Interviewer: The target is a bacteriocin immunity protein from Lactiplantibacillus: MDEEAEYFFQLIDQAYAENLENQPSGYKKCLLKAATDLCNGKSVIKVATDIYLTCQKDCIVPMGLPPKNRMLHGFIHDKLKSLSQKELRNLNIGHGLIATHFTFGPFL

The starting nanobody, numbered sequentially along its chain, is: QLQLVESGGGLVQAGGSLRLSCTASGRTSRMGWFRQGPGKEREFVALIMWSTRSLYYADSVKGRFTISRDNAKNTLYLQMNSLKSEDTAVYYCAASSGRGGSSELFDYWGKGTRVTVSS

A model of the two together, with the target as the first chain:
């Protein structure tokens, strides 16, 4: 979705502009790289994955995130969670039905 | 409707410098520079966001190129230092109104200015 890339870029830029002094020193660099990767045409999924994996490794402080950063990570979480469920549904085609709601099927 | 006029391209020896200019006829949400080298796809170089004042650079130019603007002249600049042969390209000024309905991050493009870096 090309409209999704515009929205995602705006989320990243707004998050980048917030005060991030209470976060690991590499976090702002991660956001900068994500924005530039989108400008070079890297897909929303790939960029969202890069942010998630890099920031997970750097142990960001979720309770210390300013509002725009919270919105960004909400978007990333929802985007990757949807993809993970789709992948796991495909893997489970031969195993029968798994009832899912908030507890997710991939761990059952 | 937004018009972008570039200038400052030319021939320069490796290690040299050039400054590109782009004047916009109206308000933008972001402005930046892209380039297209011989036989290559157009690639991102640098941009500035008006609202956040954030600056973004491609890894290939970071530390060598500096983007800036002059609000009084409504002009975007790209200072290019330590130029290399791989910087040879047509450089395009680009801008966006920030509308979410666009299929691209930049809606308006200049005609381009050629930069040639000789060995």
């Amino acid at each position: 979705m090309d409209e999704e890339a515009e929205y995602f870029f705006q989320l990243i830029d707004q998050a980048y502009a917030e005060n991030l002094e209470n976060q690991p020193s590499g976090y702002k660099k991660c956001l900068l790289k994500a924005a530039t990767d989108l400008c070079n045409g890297k897909s929303v999924i790939k960029v969202a994955t890069d942010i998630y994996l890099t920031c997970q490794k750097d142990c960001i402080v979720p309770m210390g995130l300013p509002p725009k950063n919270r919105m960004l990570h909400g978007f990333i979480h929802d985007k990757l969670k949807s993809l993970s469920q789709k992948e796991l549904r495909n893997l489970n085609i031969g195993h029968g039905l798994i009832a899912t709601h908030f507890t997710f099927g991939p761990f059952l | 409707q937004l018009q972008l006029v570039e200038s400052g391209g030319g021939l320069v020896q490796a290690g040299g410098s050039l400054r590109l200019s782009c004047t916009a006829s109206g308000r933008t949400s972001r402005m930046g520079w892209f380039r297209q080298g011989p036989g290559k796809e157009r690639e991102f170089v640098a941009l500035i966001m008006w609202s956040t004042r954030s600056l973004y650079y491609a890894d290939s130019v970071k530390g060598r190129f500096t983007i800036s603007r002059d609000n009084a002249k409504n002009t975007l600049y790209l200072q290019m230092n330590s130029l290399k042969s791989e910087d040879t390209a047509v450089y395009y000024c680009a801008a966006s109104s920030g509308r979410g309905g666009s299929s691209e991050l930049f809606d308006y493009w200049g005609k381009g200015t050629r930069v040639t870096v000789s060995s």

Designer: Every structure and binding effect discussed here is computed, not measured.

Interviewer: Can the S51E/S54N candidate out-bind the starting design?

Designer: Yes, it is predicted to, and it becomes the parent sequence. Like the serine before it, binder Asn54 hydrogen-bonds to target Asp13 and rests against target Tyr16, but it also bonds to the Asp13 backbone. Position 51 makes no stable contact either way. The extra bond may help, though neither edit can take sole credit.

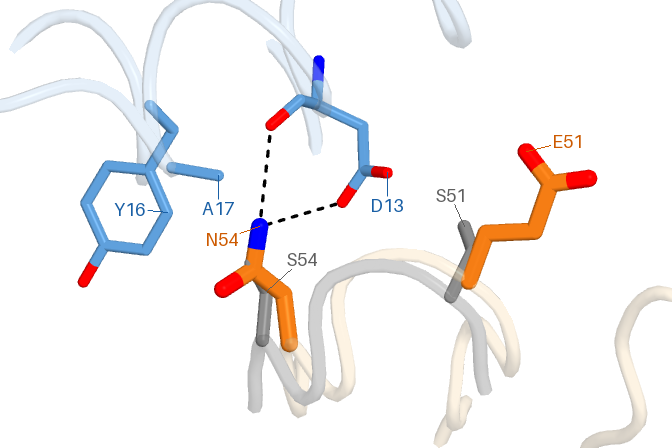
S51E/S54N, with old side chains gray, new ones orange, and target Asp13, Tyr16 and Ala17 blue. Only one of the repeated predictions is pictured each time, with dashes for its possible hydrogen bonds; the text follows the consensus of the predictions, so the two can differ.

Interviewer: Tell me what S29R does to affinity.

Designer: It leaves predicted affinity about unchanged and is not kept. Binder Ser29 has no lasting contact, and arginine only grazes target Gln10.

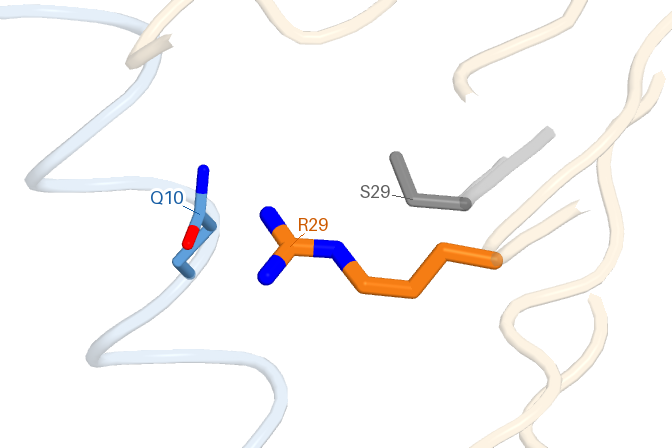
S29R with target Gln10.

Interviewer: Is E104Y/L105R enhancing, neutral or detrimental?

Designer: Neutral, as modelled, so the parent sequence stays. Binder position 104 trades a faint touch on target Glu6 for packing against Gln10. Meanwhile, binder Leu105 covers target Met1, Glu6 and Phe9, whereas arginine keeps only Glu6. Gain and loss may cancel.

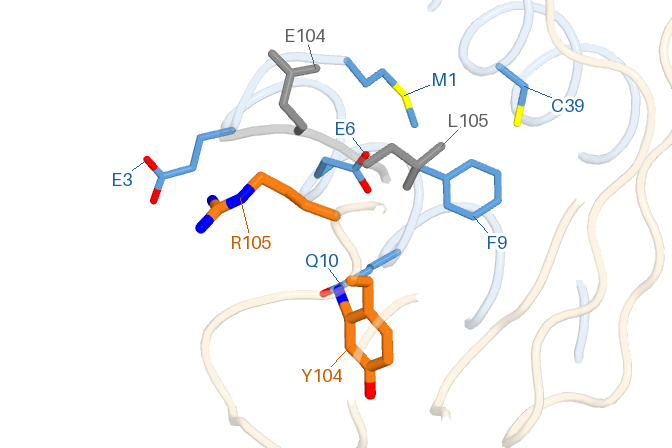
E104Y/L105R with target Met1, Glu3, Glu6, Phe9, Gln10 and Cys39.

Interviewer: Does L47M/S96T favor or disfavor binding?

Designer: It disfavors predicted binding and is dropped. Binder Met47 keeps leucine's contact with target Phe9 and adds Cys39, while position 96 remains unengaged. These contacts don't explain the decline.

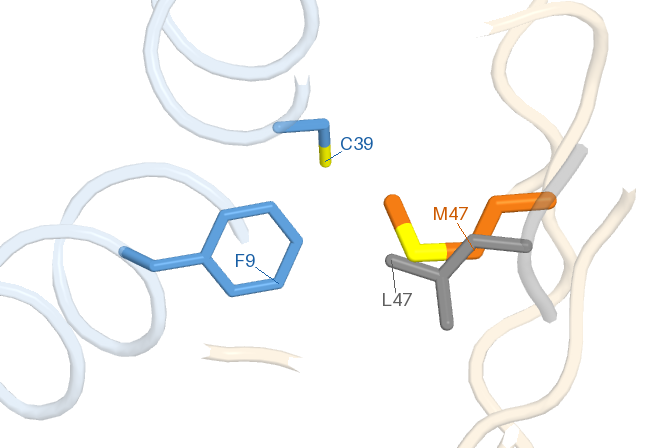
L47M with target Phe9 and Cys39.

Interviewer: Does N54S/S102G bind less or more avidly than the parent sequence?

Designer: Less avidly, by prediction, so it is set aside. Binder Ser54 still lies against target Tyr16 but loses both of asparagine's hydrogen bonds to Asp13. Binder position 102 gives up a light touch on target Glu3. The lost bonds are a plausible cause, but either edit could contribute.

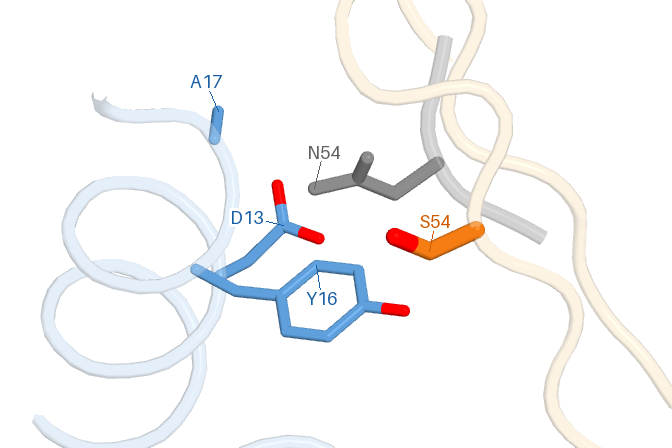
N54S with target Asp13, Tyr16 and Ala17.

Interviewer: Is T52S/N54T worth synthesizing if I want tighter binding?

Designer: No, it is expected to bind far worse. Without threonine's methyl group, binder Ser52 keeps its hydrogen bond to target Asp13 but stops packing against Asp13 and Ala17. Binder Thr54 retains contact with target Tyr16 and loses both bonds to Asp13. Together they seem to loosen the grip on that aspartate.

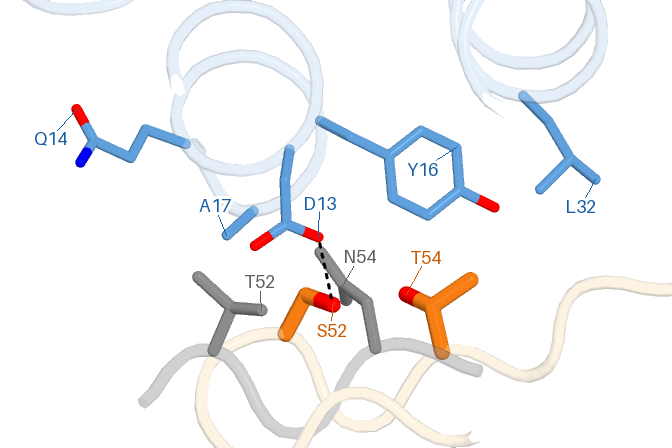
T52S/N54T with target Asp13, Gln14, Tyr16, Ala17 and Leu32.

Interviewer: Can R30Y/N54L out-bind the parent sequence?

Designer: No, its predicted binding falls far short. Binder Tyr30 meets target Phe9 but gives up arginine's salt bridge to Glu6. Binder Leu54 sits against target Tyr16 and Ala17, with a side chain that cannot hydrogen-bond to Asp13. Elsewhere, binder Ser96 gains a hydrogen bond to target Glu6, but binder Asp107 comes close to that same negative charge. The new contacts apparently cannot replace the lost polar ones.

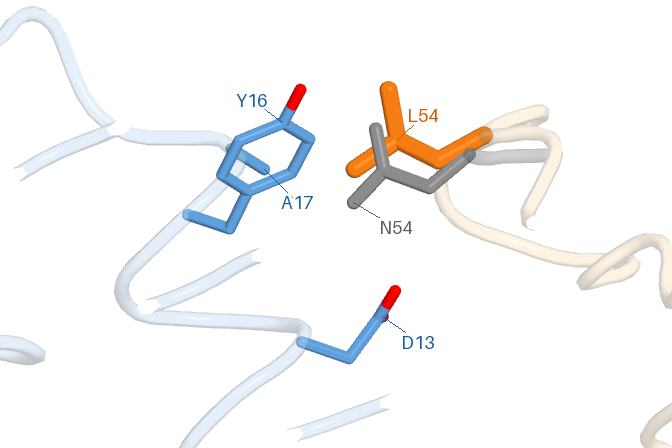
N54L with target Asp13, Tyr16 and Ala17.

Interviewer: Tell me what M49K/L105Y does to affinity.

Designer: It lowers predicted affinity sharply. In the parent sequence, Met49 lies against target Phe9 and Asp13, and binder Leu105 against target Met1, Glu6 and Phe9. A charge and a bulkier ring may fit poorly around that phenylalanine, but the candidate cannot be placed reliably, so its contacts are unknown.

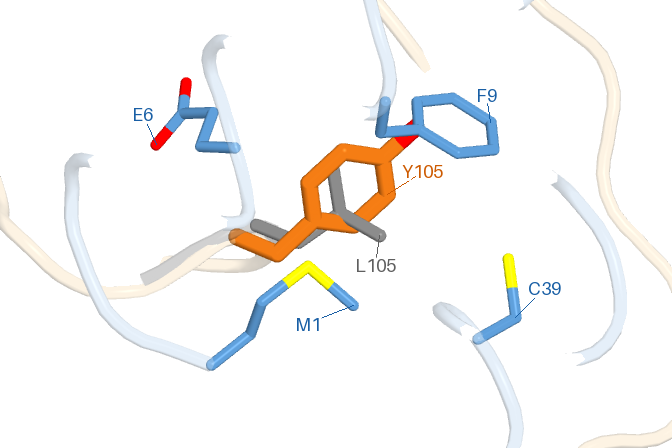
L105Y laid onto the earlier design's pose, with target Met1, Glu6, Phe9 and Cys39.

Interviewer: Classify L55V/Y56H: enhancing, neutral or detrimental?

Designer: Strongly detrimental in the prediction, with no trustworthy bound arrangement. Binder Leu55 only brushes target Leu32, but binder Tyr56 hydrogen-bonds to target Asp13 and spans Phe9, Asp13, Leu32 and Ala35. The smaller histidine may be unable to do both jobs, although valine could share the blame.

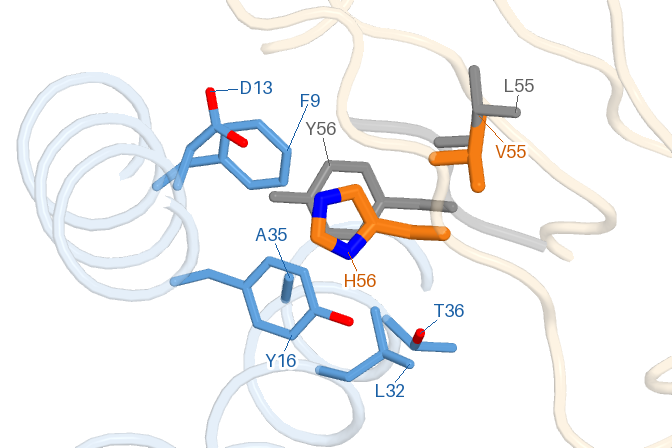
L55V/Y56H with target Phe9, Asp13, Tyr16, Leu32, Ala35 and Thr36.

Interviewer: Comment on whether M31I/E104K favors or disfavors binding.

Designer: It favors predicted binding, and both edits join the parent sequence. Binder position 31 has no stable contact before or after, and Lys104, like the glutamate it replaces, only skims target Glu6. Binder Tyr56 even loses its contact with target Phe9. The contacts offer no explanation, though swapping a negative charge for a positive one near Glu6 may help.

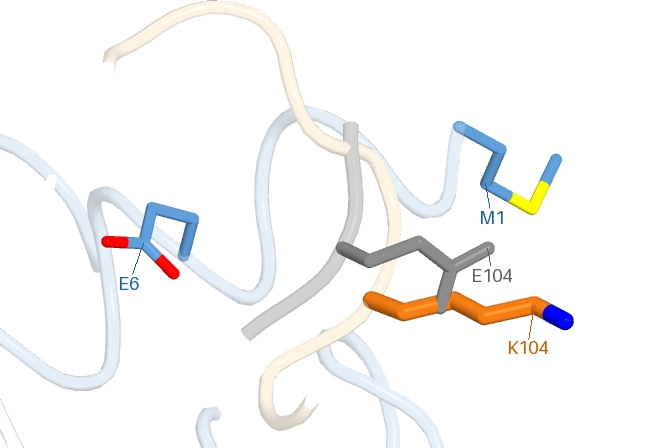
E104K with target Met1 and Glu6.

Interviewer: Would T52K/Y56F bind less or more avidly than this new parent sequence?

Designer: Much less avidly, as computed, and its position on the target is uncertain. Binder Thr52 and Tyr56 both hydrogen-bond to target Asp13, and these edits remove both hydroxyls. Lysine could attract an aspartate, but may be too long for threonine's place against target Asp13 and Ala17.

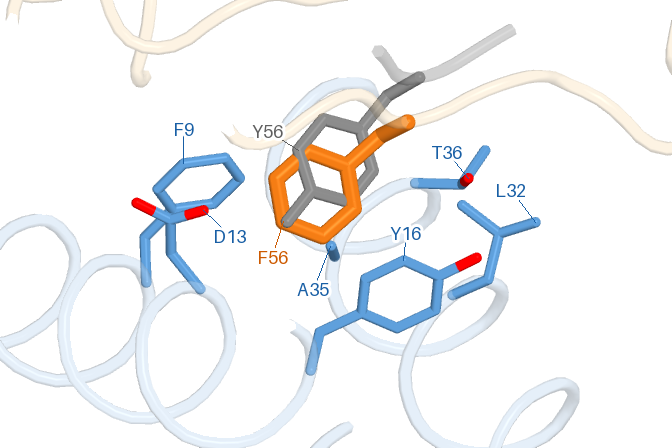
Y56F with target Phe9, Asp13, Tyr16, Leu32, Ala35 and Thr36.

Interviewer: Is N54D worth synthesizing for tighter binding?

Designer: No, it is predicted to bind far worse, and no dependable complex emerges. Aspartate is nearly asparagine's shape, but replaces the hydrogen-donating amide with a negative charge. Where binder Asn54 bonds twice to target Asp13, aspartate probably repels it.

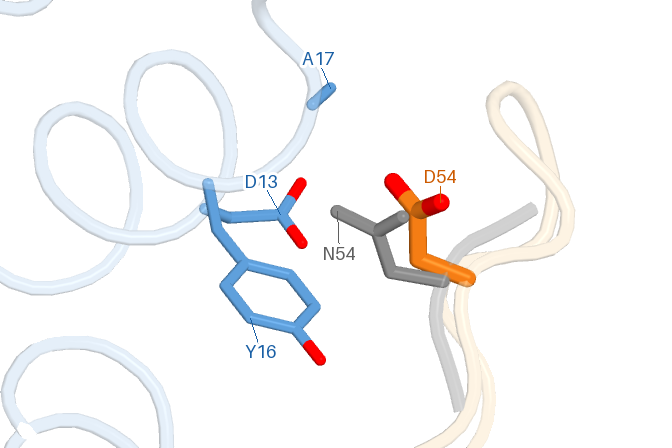
N54D laid onto the earlier design's pose, with target Asp13, Tyr16 and Ala17.

Interviewer: Can G101R out-bind the parent sequence?

Designer: No, it ties in the prediction and is not kept. Glycine and arginine alike make only glancing contact with target Glu3, so merely placing a positive charge near an acid seems insufficient.

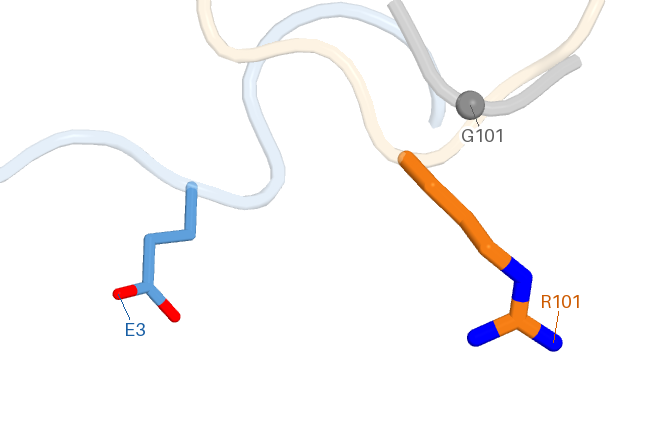
G101R with target Glu3.

Interviewer: What does S96K do to affinity?

Designer: It raises predicted affinity and is carried forward. Binder Ser96 has no steady partner, whereas the longer lysine reaches target Glu6 and packs against it. Their opposite charges probably help, although no salt bridge is modelled.

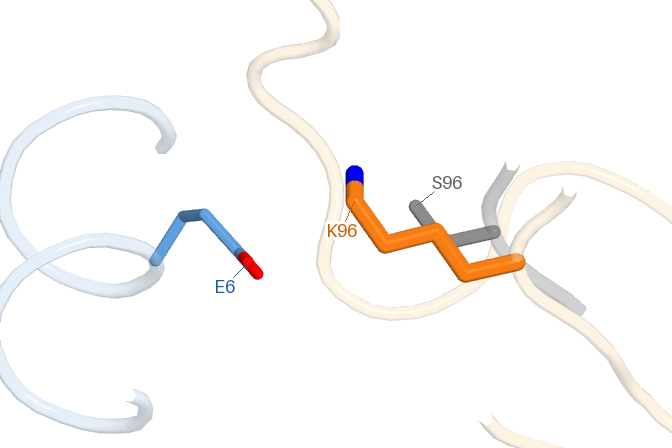
S96K with target Glu6.

Interviewer: On this parent sequence, is S29R enhancing, neutral or detrimental?

Designer: Neutral for predicted binding, so serine stays. Binder Arg29 now forms a salt bridge with target Glu6, where serine has no contact, but binder Lys96 loses its hold on that glutamate. The two may compete for one partner.

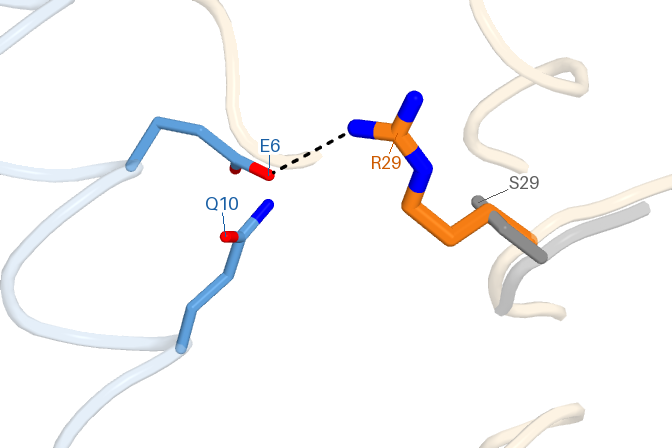
S29R with target Glu6 and Gln10.

Interviewer: Does S97A/G101T favor or disfavor binding?

Designer: It is predicted to do neither, and is left out. Neither binder position engages the target consistently, before or after.

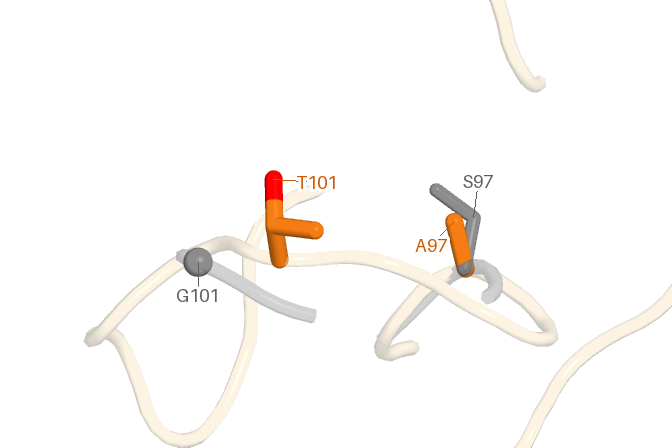
S97A/G101T, with no target residue close enough to draw.

Interviewer: Does N54S alone bind less or more avidly than the parent sequence?

Designer: About equally, as modelled, so asparagine stays. Binder Ser54 loses the bond to the backbone of target Asp13, but keeps the other Asp13 hydrogen bond and the Tyr16 contact. In N54S/S102G, both bonds disappear. This suggests that retaining one bond matters more than adding a second, and it cautions against crediting Asn54 alone for the first gain.

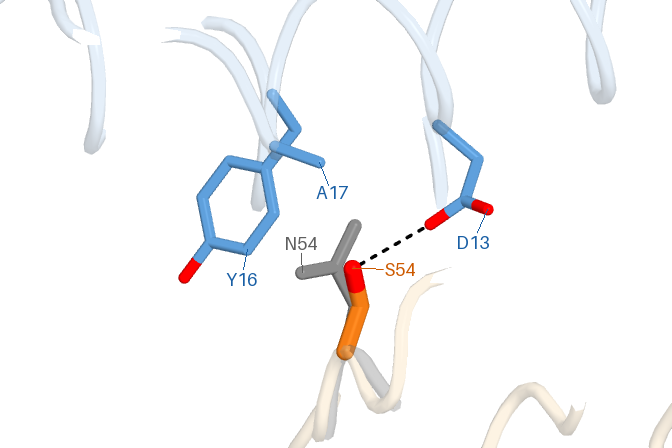
N54S with target Asp13, Tyr16 and Ala17.

Interviewer: Which design is best overall?

Designer: The one carrying M31I/S51E/S54N/S96K/E104K, which is predicted to bind far better than the start and has a confidently modelled interface: QLQLVESGGGLVQAGGSLRLSCTASGRTSRIGWFRQGPGKEREFVALIMWETRNLYYADSVKGRFTISRDNAKNTLYLQMNSLKSEDTAVYYCAAKSGRGGSSKLFDYWGKGTRVTVSS

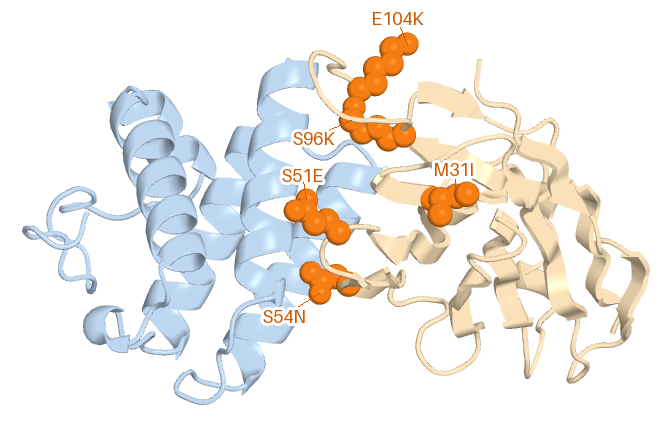
The final complex, with the target pale blue, the binder pale orange and side chains that differ from the start as orange spheres.

Interviewer: What does this target want from a binder?

Designer: The predictions favor hydrogen-bond donors around Asp13 on the target's helical face: binder Thr52, Tyr56, and asparagine or serine at 54. Around target Glu6 they favor positive side chains, with binder Arg30 forming a salt bridge, Lys96 packing alongside, and Lys104 possibly helping from the edge.

The best model also keeps nonpolar cover, with binder Met49 and Leu105 on target Phe9, and the ring of binder Tyr56 on target Tyr16, Leu32 and Ala35. Binder Phe34, Phe44 and Phe106 meet target Cys39, though no edit tests them.

The clearest thing to avoid is aspartate at binder position 54. Paired edits also argue against stripping donors from target Asp13 or disturbing binder Met49 and Leu105 together. Extra arginines bring no predicted gain where they only graze the target or displace an existing contact.